Client: How does an antibody grip a surface where acidic and basic side chains sit close together? My target is a helix-turn-helix protein from Micrococcales.

Target sequence: MPEASADMRAIADQIKKAREAAGWSQHELADRAGVSRPSVARVEAGGDVNTVTLRKIAEALGLSLHVGSYEG

Starting Fv: VH: QVQLVQSGAEVKKPGASVKVSCKASGYTFTSYYIHWVRQAPGQGLEWMGYINPRGGYTKYHQNFKDRVTMTRDTSISTAYMELSRLRSDDTAVYYCAREESYGGIEIGMGYWGQGTTVTVSS VL: DIVMSQSPSSLSASVGDRVTITCKSSQSLSDDGDIYIYLAWYQQKPGKSPKLLIYWASTRASGVPDRFSGSGSGTDFTLTISSLQPEDFATYYCQQDYYGITFGQGTKLEIK

Predicted structure:
């Protein structure tokens, strides 16, 4: 099974791209999402955060989280 | 060559409003956040809020959110801070400052305007 | 708000002294796994605008002499001037940007 950090890197890339397309610093994203600045930095670096934090960040960017099937 | 030049000193009566301008030069105005920070005589620094000149998003400290409005005019590279319903304890030097960042990560306020003295007295 | 408490409020020192100023936050500014510590230090001389000295707790801003250093994590931070120069007499402020933005009350450094 691919490790969980590979999935978080894919999520991190999508979040970073959406933030950059919006013209926001990590500071503004954190404020809009109601989370700390390190939380945004950790997500964008592919690190673990709790699911509530990840959802808040995604929703601030107009994104939604989905669970897909993993197939080899 | 980054420069932030603020409008001149103001004397106001309680209950009035003041609008301070901050004209930016030497960089792309819409690429950097502008913060407003004030300092009462003999006191420390107090953060009031910021504006993203790209799009106009603002965040205010809750002590000011009912009385402060931060705006910008991108055609003349100028940010504004307006404080209404002035009280004598709003007497202070008001600074604008440019947020420095690398890759979207804040590193602090690296360029400051010269300050605008606002005096509120009866 | 995260309260930033500086110590001492003022201090007198001589040219050549080593000076340490501390800043305590009311809650941690870092967790294990955080990449950056959102703590900055500013210098302000009388009648002048503040100047950024240190960001991310320990990184010197451009043009800042290497006698200035920052350290700390969690709730406890320090600014150190290794050999005080005449131009270093000023008021120093810490600032957090972890959640919201707040400054410490300042530490006034005076010539003895």
């Amino acid at each position: 099974m691919p490790e969980a950090s590979a999935d978080m890197r894919a999520i991190a890339d999508q979040i970073k791209k959406a933030r950059e397309a919006a013209g926001w610093s990590q500071h503004e994203l954190a404020d809009r999402a109601g989370v700390s600045r390190p939380s945004v930095a950790r997500v964008e670096a592919g690190g673990d955060v709790n699911t509530v934090t990840l959802r808040k960040i995604a929703e601030a960017l107009g994104l939604s989280l989905h669970v897909g099937s993993y197939e080899g | 060559q980054v420069q932030l030049v603020q409008s001149g000193a103001e004397v106001k009566k309680p209950g009035a409003s003041v609008k301070v301008s901050c004209k930016a030069s030497g960089y792309t105005f819409t690429s950097y956040y502008i913060h407003w920070v004030r300092q009462a005589p003999g006191q420390g620094l107090e953060w009031m809020g910021y504006i993203n000149p790209r799009g106009g998003y603002t965040k205010y400290h809750q002590n000011f959110k009912d009385r402060v409005t931060m705006t910008r005019d991108t055609s003349i590279s100028t940010a504004y801070m307006e404080l209404s319903r002035l009280r004598s304890d709003d007497t202070a030097v008001y600074y604008c400052a440019r947020e420095e960042s690398y890759g979207g990560i804040e590193i602090g306020m690296g360029y400051w305007g010269q300050g605008t003295t606002v005096t509120v007295s009866s | 708000d995260i309260v930033m408490s500086q110590s001492p409020s003022s201090l007198s020192a001589s040219v050549g002294d080593r000076v340490t100023i501390t800043c305590k936050s009311s809650q941690s500014l870092s967790d294990d796994g955080d990449i950056y510590i959102y703590l900055a230090w500013y210098q302000q001389k009388p009648g002048k605008s503040p100047k950024l000295l240190i960001y991310w707790a320990s990184t010197r801003a451009s043009g800042v002499p290497d006698r200035f250093s920052g350290s700390g994590s969690g709730t406890d931070f320090t600014l150190t001037i290794s050999s005080l120069q005449p131009e270093d007499f000023a008021t120093y402020y810490c600032q957090q940007d972890y959640y919201g933005i707040t400054f410490g009350q300042g530490t006034k450094l005076e010539i003895k």

Consultant: This largely helical site calls for well-placed polar partners, since a charge that suits one residue may repel its neighbor. Every binding effect here comes from a calculation on modelled structures, not from an experiment. Numbering is sequential along each chain, without an antibody scheme.

Client: Heavy-chain Asn52 hydrogen-bonds to target Glu28 and the Gly23 backbone. What does N52K do?

Consultant: It is predicted to weaken binding greatly, and no reliable pose emerges. Lysine may be too long to replace those bonds, despite the nearby acid.

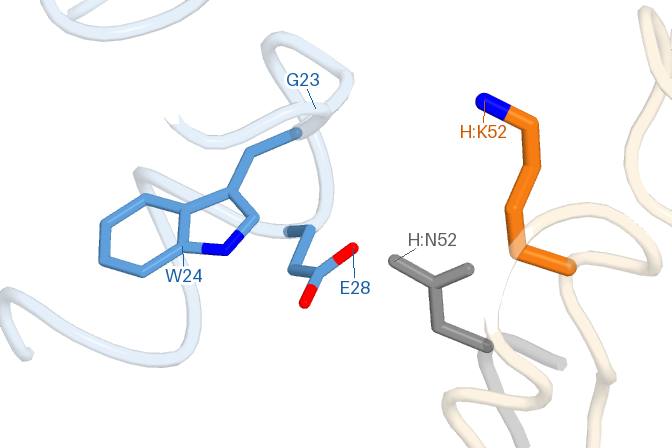
Heavy-chain N52K beside target Gly23 and Glu28, with the old side chain gray, the new one orange and target residues blue. Here and below, any dashes link polar atoms that lie close in one sampled model; some don't hold up in repeat predictions, and the text doesn't count them.

Client: Heavy-chain Tyr33 lies against target Ser25 and Glu28, hydrogen-bonding to the former's backbone and the latter's side chain. What about Y33R?

Consultant: The calculation strongly disfavors it and cannot place the binder confidently. Flexible arginine probably cannot reproduce the ring's fit.

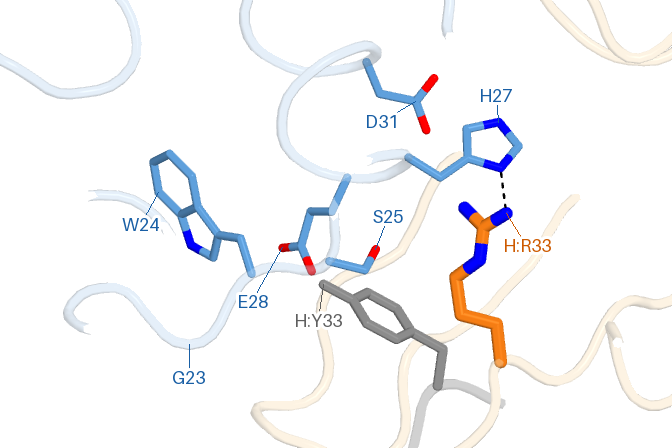
Heavy-chain Y33R near target Ser25, His27 and Glu28.

Client: Suppose heavy-chain N52H joins light-chain D34M/I35W? Light-chain Asp34 touches target Pro38 and pairs with Arg42, while light-chain Ile35 grazes target Ala41 and Ala45.

Consultant: Predicted affinity is much lower. The pose is uncertain, and no single edit can be blamed.

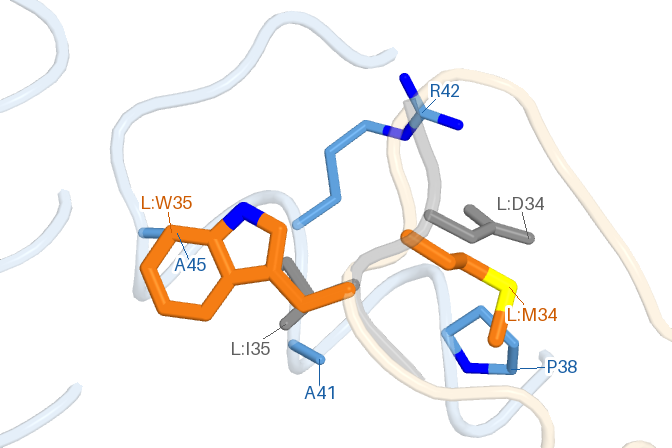
Light-chain D34M/I35W, overlaid on the parent's pose, near target Pro38, Ala41, Arg42 and Ala45.

Client: And heavy-chain Y33N, replacing the ring over target Ser25 and Glu28?

Consultant: It is predicted to be deleterious. Asparagine hydrogen-bonds to target Ser25, but seems too small to preserve the packing or reach Glu28.

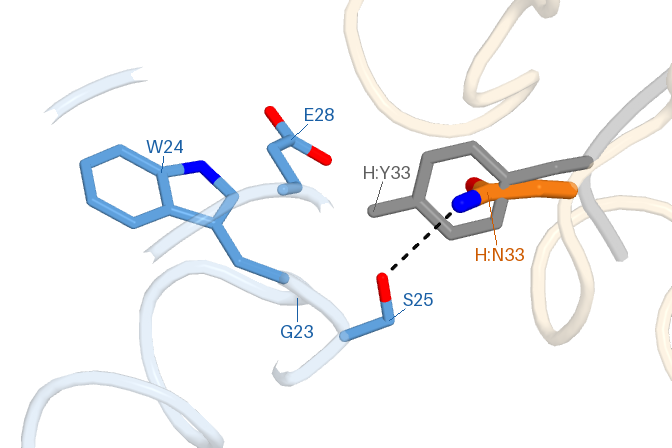
Heavy-chain Y33N near target Ser25 and Glu28.

Client: What of heavy-chain E99M/E106K with light-chain Y98K? Both glutamates hydrogen-bond to target His27, and the second pairs with target Arg37. The tyrosine contacts target Ser36, Pro38 and the Arg37 backbone.

Consultant: This design is heavily disfavored by the calculation, with no dependable pose. Added positive charge near target Arg37 may contribute, though the edits cannot be separated.

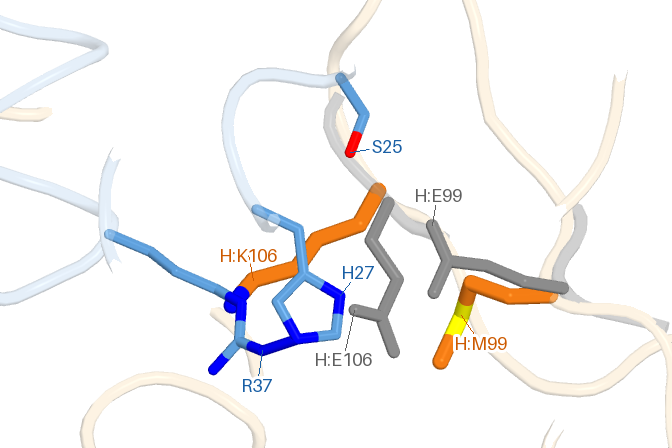
Heavy-chain E99M/E106K, overlaid on the parent's pose, near target His27 and Arg37.

Client: Heavy-chain N52D/R54K with light-chain D34R changes partners of target Gly23, Glu28, Pro38 and Arg42. How does it fare?

Consultant: Binding is predicted to weaken sharply. Without a trustworthy pose, I can only suspect repulsion: aspartate near target Glu28, and arginine near target Arg42.

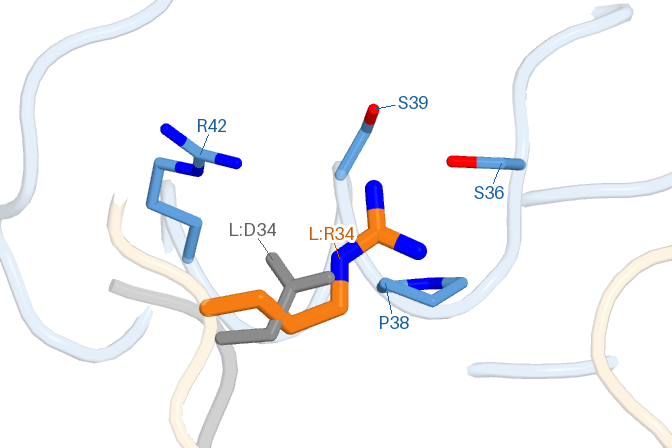
Light-chain D34R near target Pro38 and Arg42.

Client: Consider heavy-chain Y33A with light-chain S30D/D34N. The serine has no stable contact, while the other two meet target Ser25, Glu28, Pro38 and Arg42.

Consultant: Predicted affinity is lower. Alanine and the new aspartate make no lasting contact, and asparagine keeps target Pro38 while trading the Arg42 salt bridge for a hydrogen bond. Heavy-chain Gly104 also loses its backbone bond to target Gln26. Any of these losses could matter.

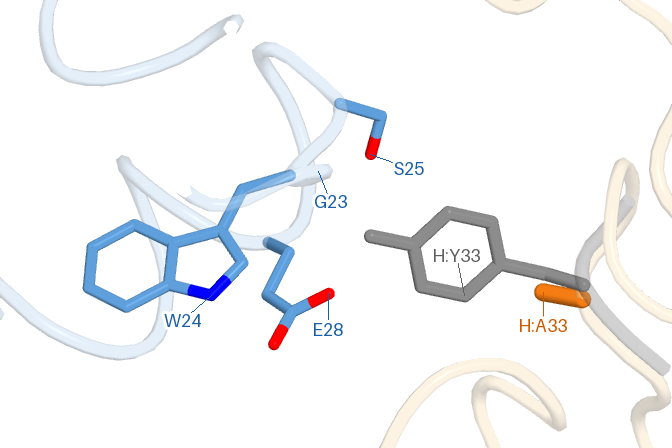
Heavy-chain Y33A near target Ser25 and Glu28.

Client: Heavy-chain E99D shortens an acid that hydrogen-bonds to target His27. What happens?

Consultant: The calculation disfavors it. Aspartate apparently cannot reach the histidine, so charge alone seems insufficient. Elsewhere, light-chain Asp34 loses its salt bridge to target Arg42.

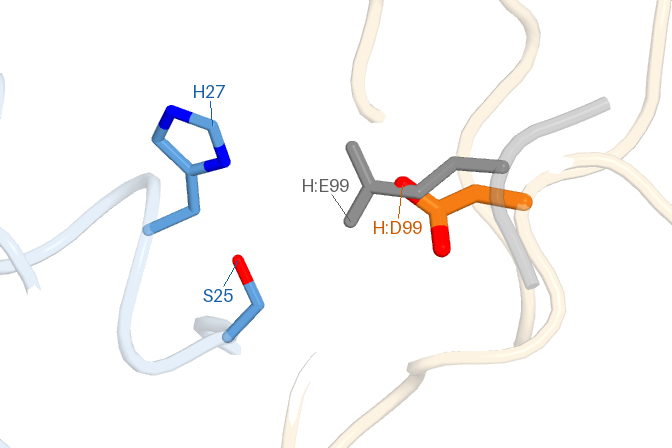
Heavy-chain E99D near target Ser25 and His27.

Client: And heavy-chain Y33L/Y50H/I105N? The first tyrosine covers target Ser25 and Glu28, the second touches target His27 and bonds to Asp31, and the isoleucine rests on target Gln26.

Consultant: It is predicted to be highly deleterious, leaving the pose unresolved. Removing so much packing and hydrogen bonding together is a plausible cause.

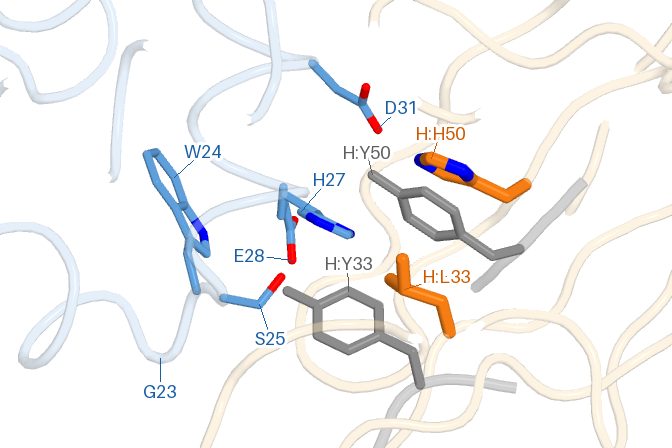
Heavy-chain Y33L/Y50H near target Ser25, His27, Glu28 and Asp31.

Client: Light-chain Asp32 bonds to target Arg42 through its own backbone. What does D32E do?

Consultant: It is predicted to be neutral, so the starting design remains the parent. Glutamate only brushes that arginine, suggesting the bond contributes little.

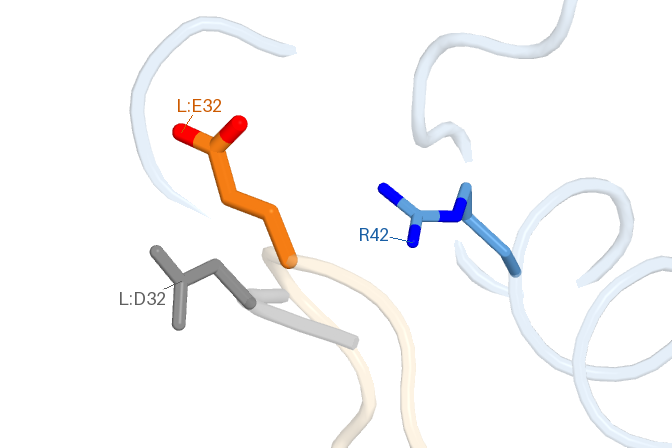
Light-chain D32E near target Arg42.

Client: Light-chain Asp97 meets target Arg37 through packing, a salt bridge and a backbone hydrogen bond. What about D97Q?

Consultant: That is predicted to weaken binding. Only the packing survives, and heavy-chain Tyr50 and Glu99 lose contacts with target His27. The longer side chain may nudge the interface out of alignment.

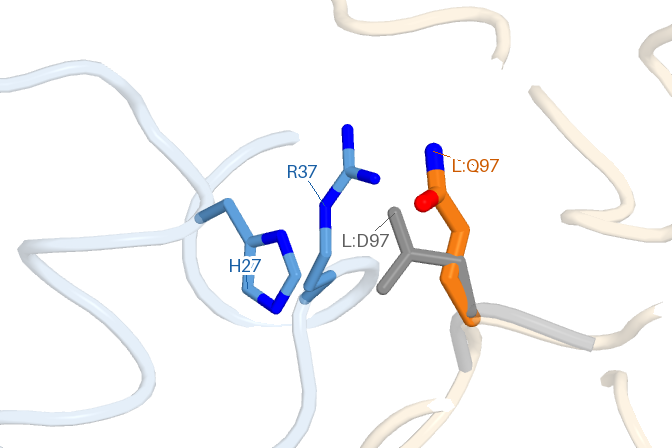
Light-chain D97Q near target His27 and Arg37.

Client: Heavy-chain Y33F removes the hydroxyl from the ring against target Ser25 and Glu28. The result?

Consultant: Predicted affinity is far lower, with no credible pose. The hydroxyl's bond to target Glu28 probably matters, but the contacts do not explain why phenylalanine fares worse than asparagine.

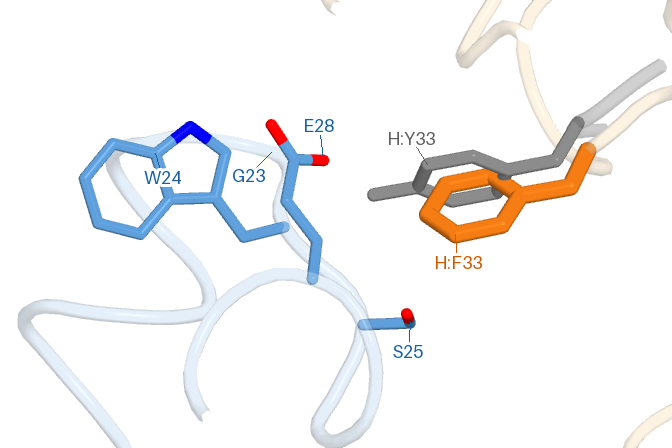
Heavy-chain Y33F near target Ser25 and Glu28.

Client: And light-chain D97S, replacing the acid paired with target Arg37?

Consultant: It is favored by the calculation, and this design becomes the parent. Serine gives up the salt bridge but keeps the backbone bond, while heavy-chain Tyr33 and Glu99 gain packing against target His27. Glutamine also loses the bridge, so serine's small size may be what allows a closer fit.

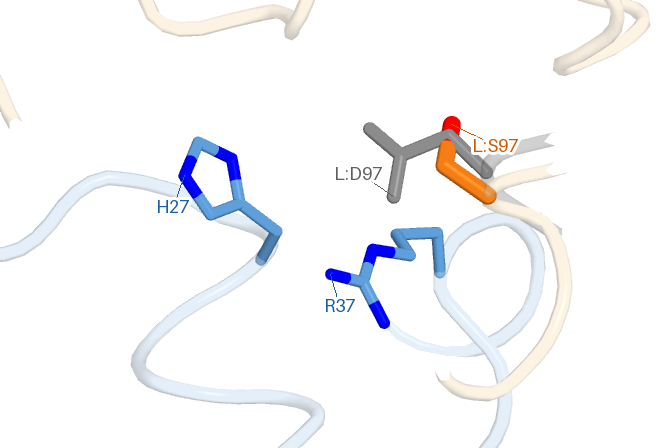
Light-chain D97S near target His27 and Arg37.

Client: Heavy-chain Tyr57 leans on target Glu28 and Arg32. How does Y57E compare?

Consultant: Predicted affinity is lower than the parent's. Glutamate hydrogen-bonds to target Trp24 and still touches Arg32, but sits near the like-charged Glu28. Repulsion and loss of the ring probably outweigh the new bond.

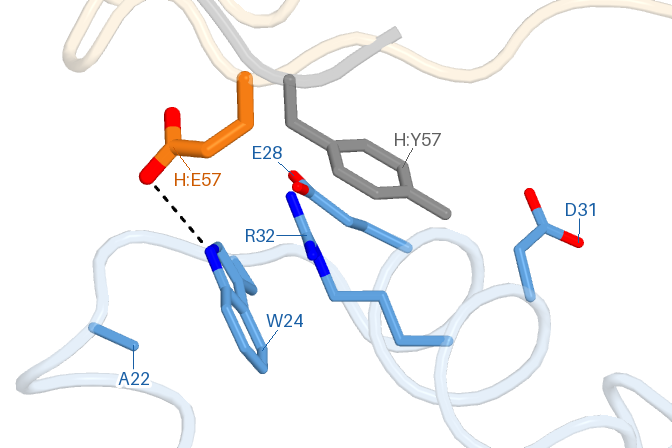
Heavy-chain Y57E near target Trp24, Glu28 and Arg32.

Client: What about heavy-chain I105V/G110D with light-chain G100S? The isoleucine contacts target Gln26, the heavy-chain glycine has no regular partner, and the light-chain glycine skims target Arg37.

Consultant: Together they are predicted to be neutral, and they are not kept. Valine grazes target Gln26, serine grazes target His27, and aspartate stays unengaged, suggesting some tolerance at these positions.

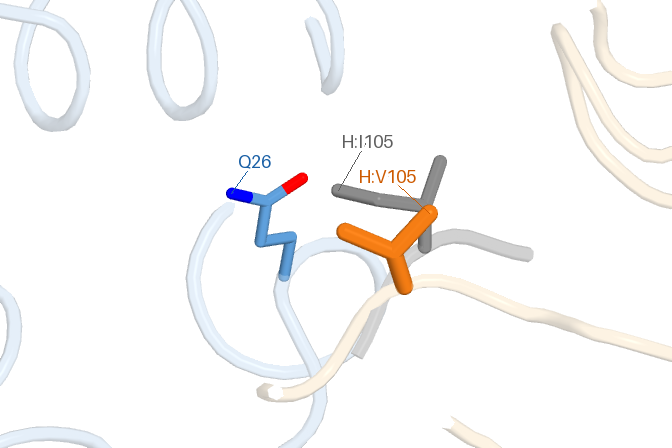
Heavy-chain I105V near target Gln26.

Client: Take heavy-chain G55D/E106F with light-chain Y99S. The glycine has no stable contact, the glutamate touches target His27 and pairs with Arg37, and the tyrosine covers target Val35 and Ser36.

Consultant: This is predicted to strengthen binding greatly, and all three edits carry forward. Aspartate forms a salt bridge with target Arg32, despite nearby Glu28. Phenylalanine just brushes target His27, and serine meets target Pro38. Heavy-chain Arg54 and Tyr57 gain bonds to the target backbone, while light-chain Asp34 loses its salt bridge. The interface seems to resettle, and no edit can take sole credit.

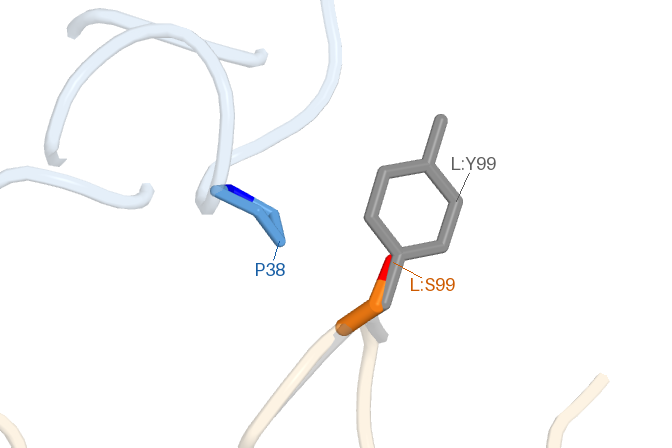
Light-chain Y99S near target Pro38, with the earlier binder overlaid on the new pose.

Client: Heavy-chain Tyr57 now lies against target Glu28, Asp31 and Arg32, bonding to the backbones of the latter two. What does Y57F do?

Consultant: It is predicted to be beneficial and is kept. Phenylalanine preserves the packing without the hydrogen bonds. Perhaps those bonds do not repay the cost of stripping water from the hydroxyl.

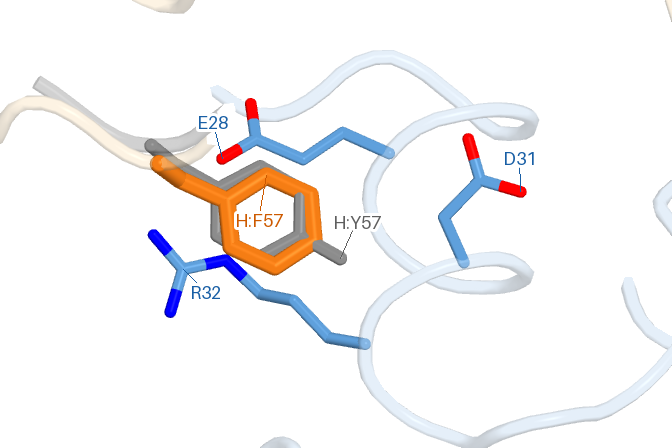
Heavy-chain Y57F near target Glu28, Asp31 and Arg32.

Client: Which design is best overall?

Consultant: The one carrying heavy-chain G55D/Y57F/E106F and light-chain D97S/Y99S, whose predicted affinity is far higher than the starting design's.

Its sequence: VH: QVQLVQSGAEVKKPGASVKVSCKASGYTFTSYYIHWVRQAPGQGLEWMGYINPRDGFTKYHQNFKDRVTMTRDTSISTAYMELSRLRSDDTAVYYCAREESYGGIFIGMGYWGQGTTVTVSS VL: DIVMSQSPSSLSASVGDRVTITCKSSQSLSDDGDIYIYLAWYQQKPGKSPKLLIYWASTRASGVPDRFSGSGSGTDFTLTISSLQPEDFATYYCQQSYSGITFGQGTKLEIK

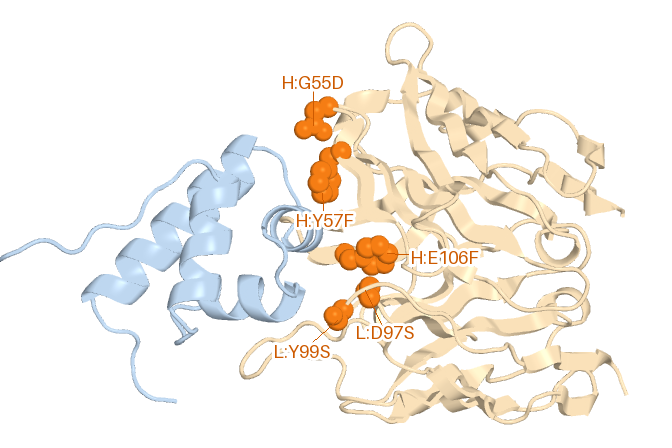
The whole complex, with the target pale blue, the binder pale orange and side chains that differ from the start as orange spheres.

Client: So what does this target want from a binder?

Consultant: The predictions favor precise polar contacts with target Ser25, His27, Glu28 and Asp31. The heavy chain supplies these through the hydroxyl-bearing rings of Tyr33 and Tyr50, the compact amide of Asn52, and an acid with the reach of Glu99. Beside target Arg32, they favor a plain aromatic ring at heavy-chain 57, and elsewhere a small serine at light-chain 97. Heavy-chain Asp55 and Phe106 and light-chain Ser99 are supported only as a set. In the best design, target Arg37 is held by light-chain Asp31, Tyr38 and the Tyr98 backbone.

The calculations argue against replacing heavy-chain Tyr33 or Asn52, shortening heavy-chain Glu99, or placing glutamate at heavy-chain 57 or glutamine at light-chain 97. Every design introducing lysine or arginine is strongly disfavored, though some carry other edits too. On this mixed surface, fit and reach appear to matter more than simply offering an opposite charge.